Designing a nanobody against a Micromonosporaceae carrier domain

One arginine stands out on the target, a carrier domain-containing protein from Micromonosporaceae. It projects from a helix otherwise rich in glutamates and hydrophobic side chains, and the starting nanobody laid its CDR3 loop against it. The structures and binding effects described here were all predicted by computer, and none was measured.

Target sequence: MTDVFHRVRRVIATVAKIPEADIKPENPVTGLANVDSIVLLEVVARTELELGIEIDEEALFGIATVGEFVTACEQQLAEDEKGDNDGTTTQAAPDRAAGDVLRA

Starting nanobody: QVKLEESGGGLVQAGRSLRLSCAASEHTDNVLFMGWFRQAPGKERESVAVIIWNSGRTSYADSVKGRFTISRDNAKKTLYLQMNSLKPEDTAVYYCAAEDLSPPGFQSWGQGTQVTVSS

Structure prediction before any mutation:
Amino acid sequence: MTDVFHRVRRVIATVAKIPEADIKPENPVTGLANVDSIVLLEVVARTELELGIEIDEEALFGIATVGEFVTACEQQLAEDEKGDNDGTTTQAAPDRAAGDVLRA
Amino acid sequence: QVKLEESGGGLVQAGRSLRLSCAASEHTDNVLFMGWFRQAPGKERESVAVIIWNSGRTSYADSVKGRFTISRDNAKKTLYLQMNSLKPEDTAVYYCAAEDLSPPGFQSWGQGTQVTVSS
């Protein structure tokens, strides 16, 4: 948690150009300065790159605070280690390539 | 550094549609994001829509949600912006931009294409 939070906070601070000290777990993601839906998408993508994970879009829909986003990242890291729910359920998720996908 | 060239701008009546294209060439394998930005005279440049190049996930500015659609064609290395229900307020120079895996920030920009929406 502490390591993931620090990394997420740095990503947010860099992308949104705000001080890290202004970013707390209880902050609403939409309440941070300079953060709109476009900045949030960049934060998500940079965080995924930083952590080596892919967060389902459905998991992002319920996130209101920075702390909840960190928790979602931590849950995805844990799921990656267990291999749980890799497309064997009724979910409609498309085939997800490993992290070594062909670009462009 | 990816090279970007926009096309598809022009003069159009309010309520009509326009489609912008952005051809990407050179070093396209390093692109993380692409997006459309716009700048009206006397205003700061603003984000319109962005797409994560690899996954295709998108996000939009509130002012264009439901009217504009960003998309890409990986095979052609081309980014698109479909602009429906255009308003005079959409009048601006539209820029295609790309962000690499390097430090955050859109580093590569096209020259821009003018979109003018008449009343």

Residues are numbered sequentially along each chain, without an antibody numbering scheme. The arginine is the target's R46. At the start, it formed a salt bridge with the nanobody's E99 and hydrogen bonds with the backbone of D100 and L101. Further along the helix, the target's I38, L41 and A45 were covered by the nanobody's F33, S47, V50, I52 and S59. Each design below was compared with its parent, the best design up to that point.

1. F33→H in CDR1 and D100→E in CDR3 together gave a predicted loss. F33 had rested on the target's E42 and A45, while D100 had bonded to the target's R46 through its backbone. The mutant had no reliable docked structure. A smaller, more polar ring may cover the helix less well, but the two mutations could not be separated.

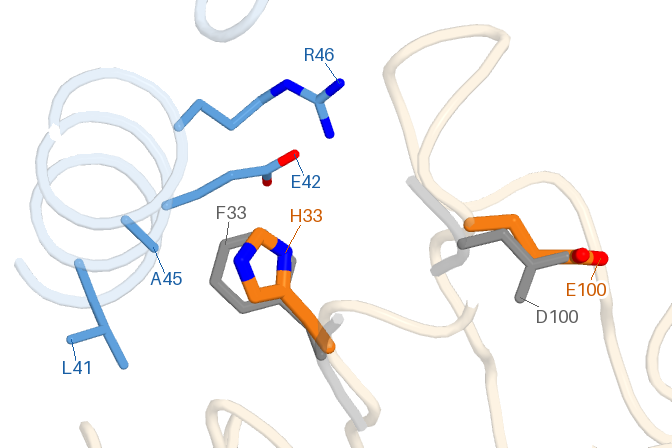
F33→H and D100→E near the target's L41, E42, A45 and R46, with old side chains in gray, new ones in orange and target residues in blue. These views use one predicted model apiece and draw its polar contacts as dashes; the text follows the consensus of the predictions, so the two can differ.

2. With T28→Y in CDR1 and P104→I in CDR3, computed binding stayed about level. Neither threonine nor tyrosine at 28 held a lasting contact. Isoleucine at 104 lay against the target's T14 and R46 just as proline had, suggesting that either nonpolar side chain could fill the spot. The parent was kept.

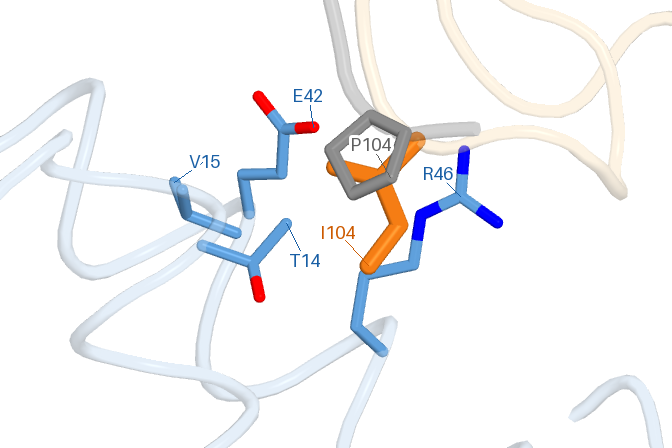
P104→I beside the target's T14, V15, E42 and R46.

3. D29→L in CDR1 ranked about the same as the parent and was not kept. The position made no consistent contact before or after, so the added hydrophobic surface apparently had nothing to bury itself against.

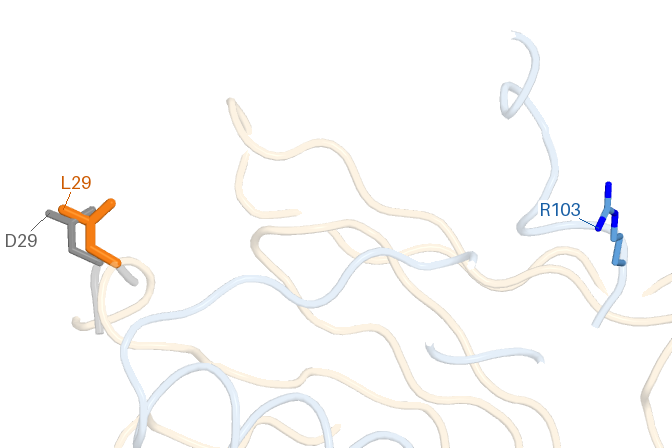
D29→L, shown with the target's R103.

4. The design with L32→R in CDR1 and I52→R in CDR2 was inferior by the score. L32 had only grazed the target's R46 and L49, whereas I52 had sat on its L41 and A45. No convincing complex emerged. A charge on that nonpolar patch could be costly, as could a charge near R46, and either might explain the result.

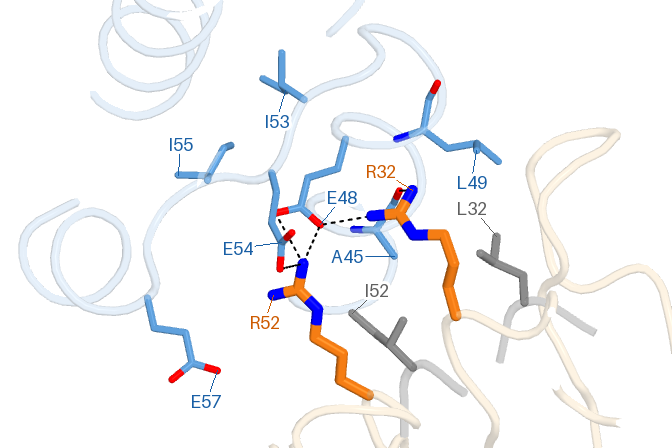
I52→R and L32→R with the target's A45, E48, L49, I53, E54, I55 and E57.

5. D29→W in CDR1 plus T58→M in CDR2 produced no clear predicted change, and the parent stayed. Even tryptophan found no stable partner from position 29. Methionine at 58 brushed the target's L41 as lightly as threonine had.

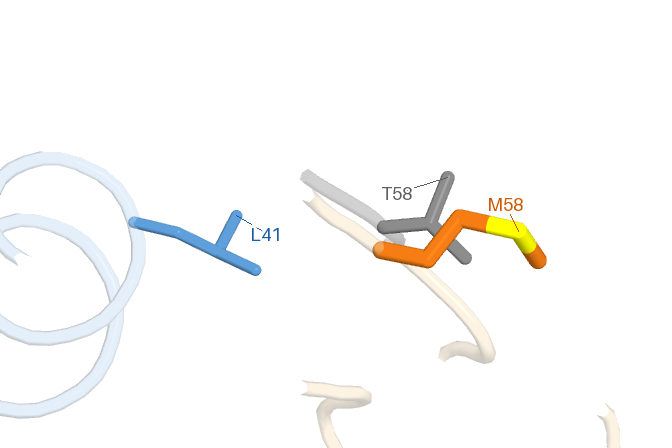
T58→M next to the target's L41.

6. F33→W in CDR1 and I52→L in CDR2 sent computed binding down. The original pair had covered the target's L41, E42 and A45, and the new pair could not be placed on the target with confidence. Both mutations preserved hydrophobic character, so ring size or side-chain branching may matter here.

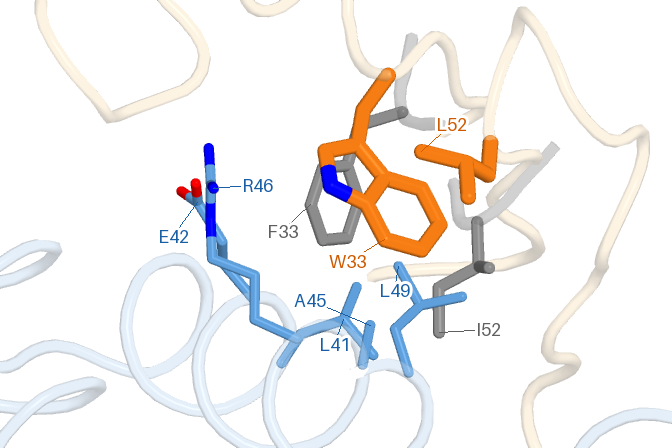
F33→W and I52→L against the target's L41, E42, A45, R46 and L49.

7. E99→Q and S102→M, both in CDR3, ranked worse. E99 had paired with the target's R46 despite sitting near the like-charged E42, and S102 had only skimmed R46. The mutant's binding position was uncertain. Glutamine would remove both the repulsion and the salt bridge, and the bridge may have been worth more, although methionine could also have been responsible.

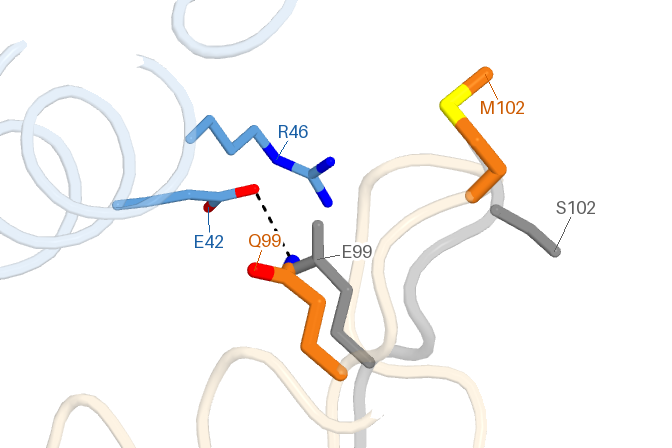
E99→Q and S102→M near the target's E42 and R46.

8. L32→P in CDR1 with T58→A in CDR2 brought a predicted gain, and this design became the parent. Proline gave up leucine's faint contact with the target's R46 and L49, while alanine still just reached L41. Elsewhere, the nanobody's F33 gained contact with the target's L41. Its S59 settled against the target's S37 but lost hydrogen bonds to that side chain and to the I38 backbone. These contacts do not clearly explain the gain, though proline may have stiffened the loop next to F33.

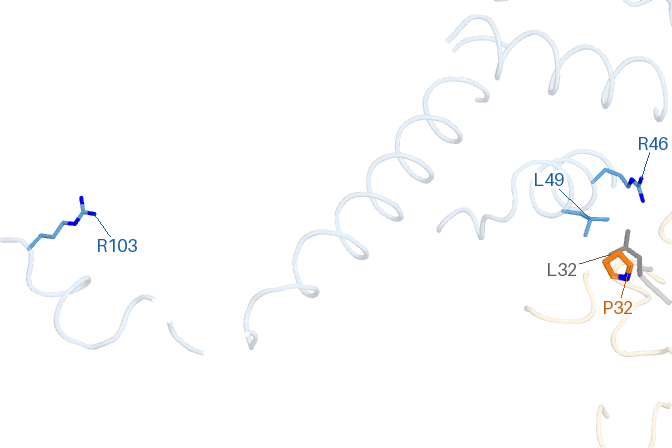
L32→P with the target's R46, L49 and R103.

9. R57→L in CDR2 was superior by the score and was carried forward. In the parent, the arginine had leaned on the target's L41 and formed a salt bridge with the target's E57. Leucine touched both without the charge pairing, and the nanobody's I52 now reached the target's V44 too. A compact nonpolar side chain seemed to suit this edge of the hydrophobic patch, perhaps because an exposed salt bridge adds little in water.

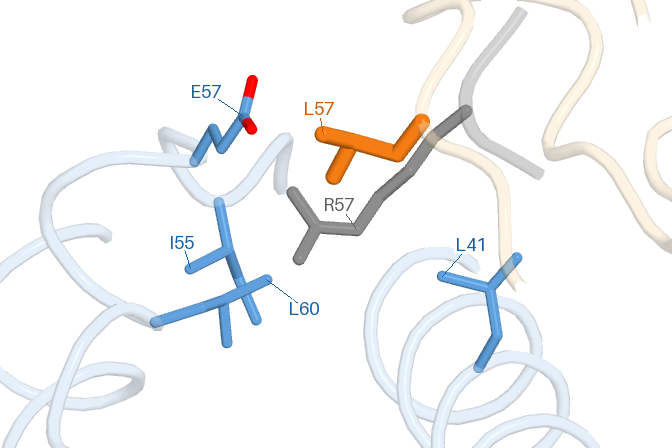
R57→L among the target's L41, I55, E57 and L60.

10. With N54→R in CDR2 and P103→R in CDR3, computed binding went up sharply, making this the next parent. Asparagine had made no lasting contact. The new R54 formed salt bridges with the target's E48, E54 and D56, lay against E54, and donated a hydrogen bond to the target's I55 backbone. The nanobody's R103 bonded to the target's R46 through its backbone, where proline had hardly made contact. Arginine is a natural match for an acidic cluster, but this design alone could not divide the credit.

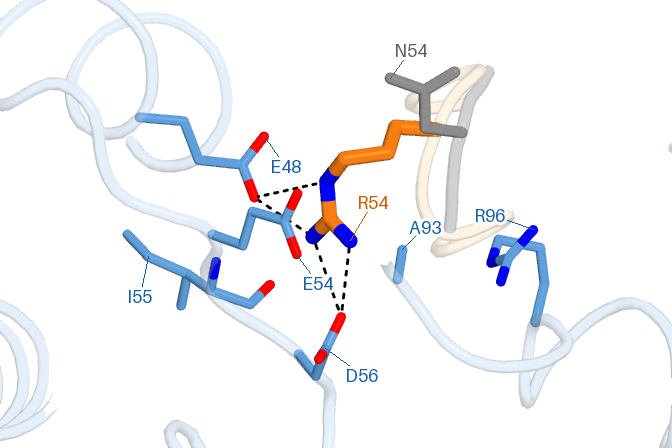
N54→R with the target's E48, E54, I55, D56, A93 and R96, the old binder laid onto the new pose.

11. L57→N and S59→F, both in CDR2, caused a large predicted loss. L57 had rested on the target's E57. S59 had nestled against the target's S37, I38 and L41, with a hydrogen bond to the S37 backbone. No dependable complex was found for the mutant. Phenylalanine cannot make that side-chain bond and may have been too bulky, while asparagine removed a nonpolar surface.

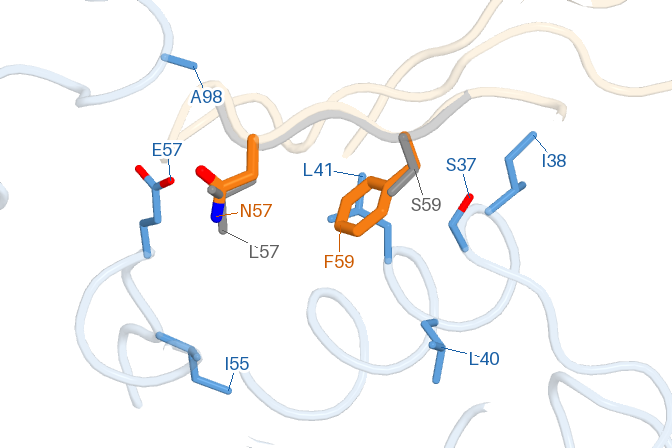
S59→F and L57→N with the target's S37, I38, L40, L41, I55, E57 and A98, the variant laid onto the parent's pose.

12. The CDR2 pair I52→L and L57→Y ranked far worse. Leucine at 52 kept the target's L41 and A45 but lost V44. Tyrosine held on to the target's E57 and extended to its A93, A97, A98 and V101. The nanobody's L101 picked up the target's L49, but R54 lost its bridge to the target's D56. The added contacts evidently did not make up for what was disturbed, whichever mutation was at fault.

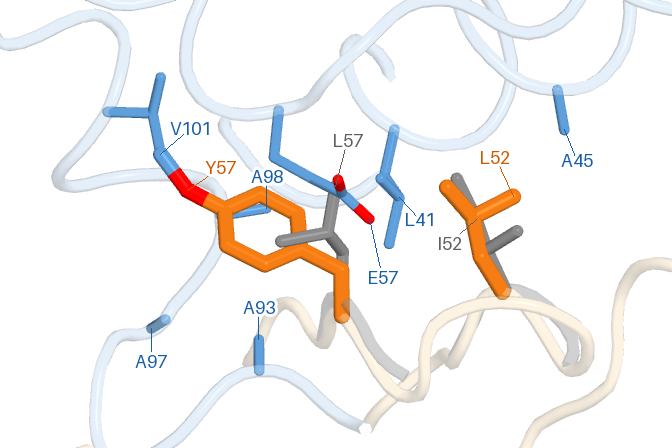
L57→Y and I52→L with the target's L41, A45, E57, A93, A97, A98 and V101, the old binder laid onto the new pose.

13. Combining R54→K with L57→R in CDR2 drove computed binding down steeply. Lysine only grazed the target's E54, losing arginine's salt bridges and its bond to the backbone. R57 regained the target's L41 and the bridge to E57, and L101 reached the target's L49, but I52 came away from the target's V44. Positive charge alone seemed insufficient at 54, as lysine lacks arginine's broad fan of hydrogen-bond donors. Undoing the mutation from design 9 probably contributed as well.

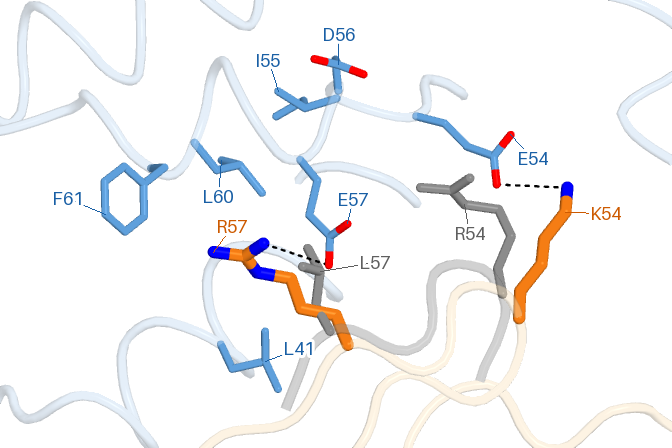
L57→R and R54→K with the target's L41, E54, I55, D56, E57, L60 and F61.

14. S59→L in CDR2, made alone, was far inferior by the score. Leucine touched the target's S37, I38 and A97, but lost L41 and the hydrogen bond to the S37 backbone. The nanobody shifted, pulling S47 off the target's I38, V50 off L41 and R54 away from D56. New contacts from P32, F33 and R54 to the target's L49, I38 and I53 backbone, respectively, did not compensate. Together with design 11, this suggested a tight space suited to a small hydrogen-bonding residue.

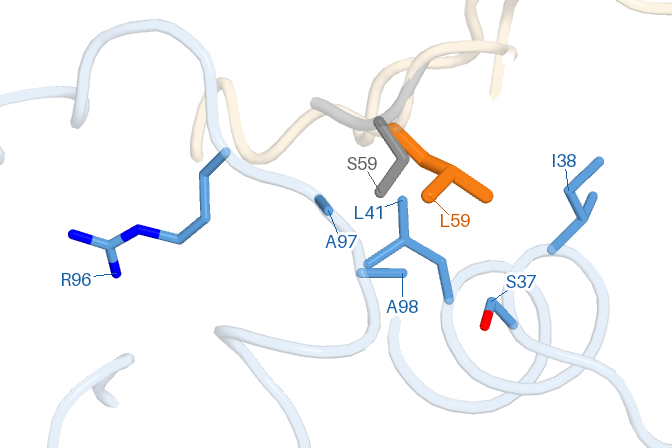
S59→L with the target's S37, I38, L41, R96, A97 and A98, the old binder laid onto the new pose.

15. A large predicted loss followed F33→M in CDR1 and V50→P in CDR2. Methionine retained the target's L41 and E42 but not A45, and proline touched I38 and L41 as valine had. The nanobody moved, bringing P32 onto the target's R46 and L49, and S55 onto the target's E54. Meanwhile S47 left the target's I38, and R54 lost both its bridge to E48 and its close packing with E54. Losing the flat ring or distorting a strand with proline could each have caused the shift.

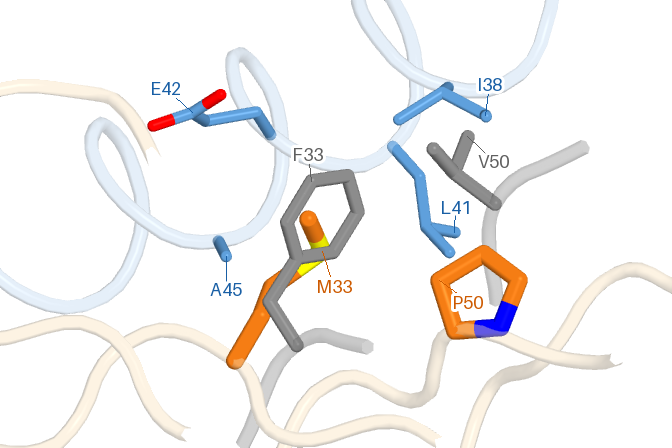
F33→M and V50→P against the target's I38, L41, E42 and A45.

16. R54→S in CDR2 ranked worse. Short and neutral, serine scarcely reached the target's E54 and made none of arginine's bonds to E48, E54, D56 or the I55 backbone. Because the nanobody's R103 was still present, this design showed that R54 made its own contribution to predicted binding.

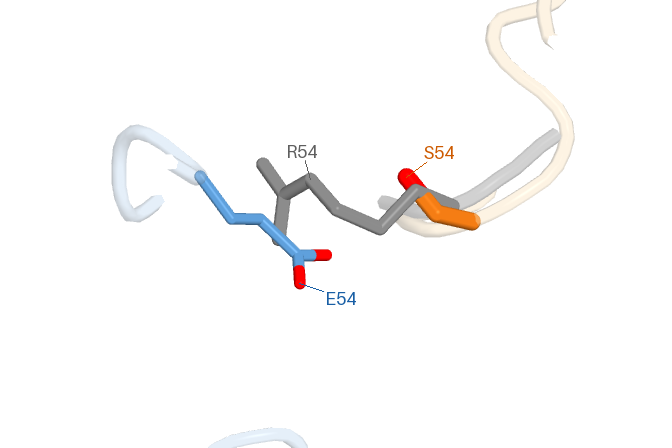
R54→S beside the target's E54, the old binder laid onto the new pose.

17. Computed binding went down with R54→Y in CDR2. Tyrosine lay against the target's E54 and hydrogen-bonded to E48, and the nanobody's L101 gained contact with the target's L49. The salt bridges and the bond to the target's I55 backbone were gone, however. Tyrosine offered reach and lysine had offered charge, but arginine's combination of reach, charge and hydrogen-bond donors appeared to fit best.

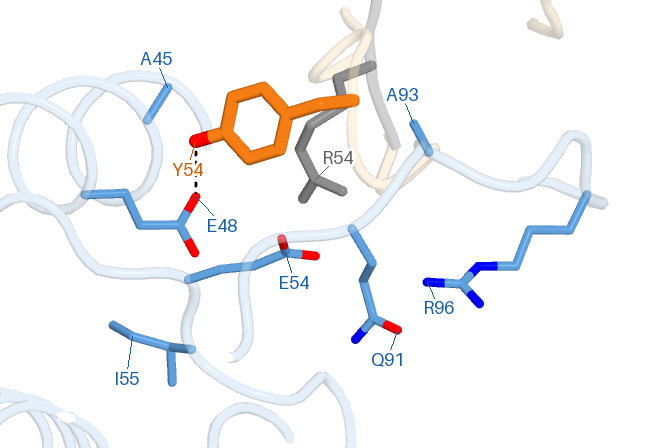
R54→Y with the target's A45, E48, E54, I55, Q91, A93 and R96.

The best overall was design 10, which carried L32→P, N54→R, R57→L, T58→A and P103→R. It ranked far better than the starting nanobody, and its interface was predicted with confidence.

Final nanobody: QVKLEESGGGLVQAGRSLRLSCAASEHTDNVPFMGWFRQAPGKERESVAVIIWRSGLASYADSVKGRFTISRDNAKKTLYLQMNSLKPEDTAVYYCAAEDLSRPGFQSWGQGTQVTVSS

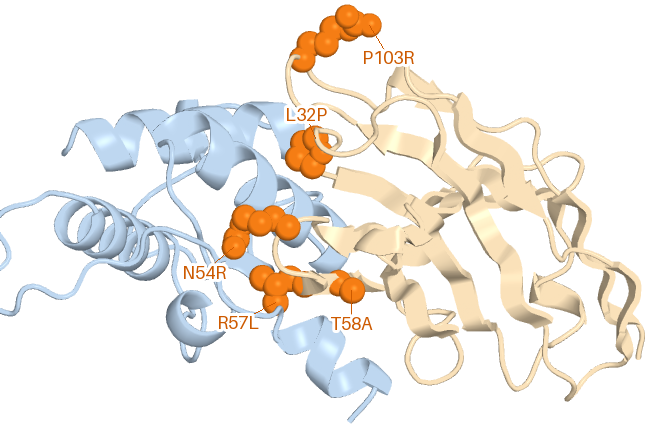
The final complex, with the target in pale blue, the nanobody in pale orange and side chains that differ from the start as orange spheres.

The predictions favor a binder that fits closely over the target's I38, L41, V44 and A45 and answers the charges on either side. The nanobody's F33, V50 and I52 supplied the hydrophobic cover, helped by S47. Every design that changed one of those three ranked worse, although each carried a second mutation. The clearest preferences were in CDR2: arginine at 54 for the target's E48, E54 and D56, leucine over arginine at 57, and a small serine at 59 against the target's S37, which the nanobody's Y60 also held through a backbone hydrogen bond.

At the target's R46, the favored design kept an acidic E99 and backbone hydrogen bonds from L101 and R103, with P104 resting on the target's T14. The individual value of the nanobody's P32, A58 and R103 remained unresolved, and added bulk at 28 or 29 brought no predicted benefit. The predictions argue most clearly against enlarging position 59 or replacing R54, and they favor caution with any mutation that changes how the nanobody sits on the hydrophobic patch.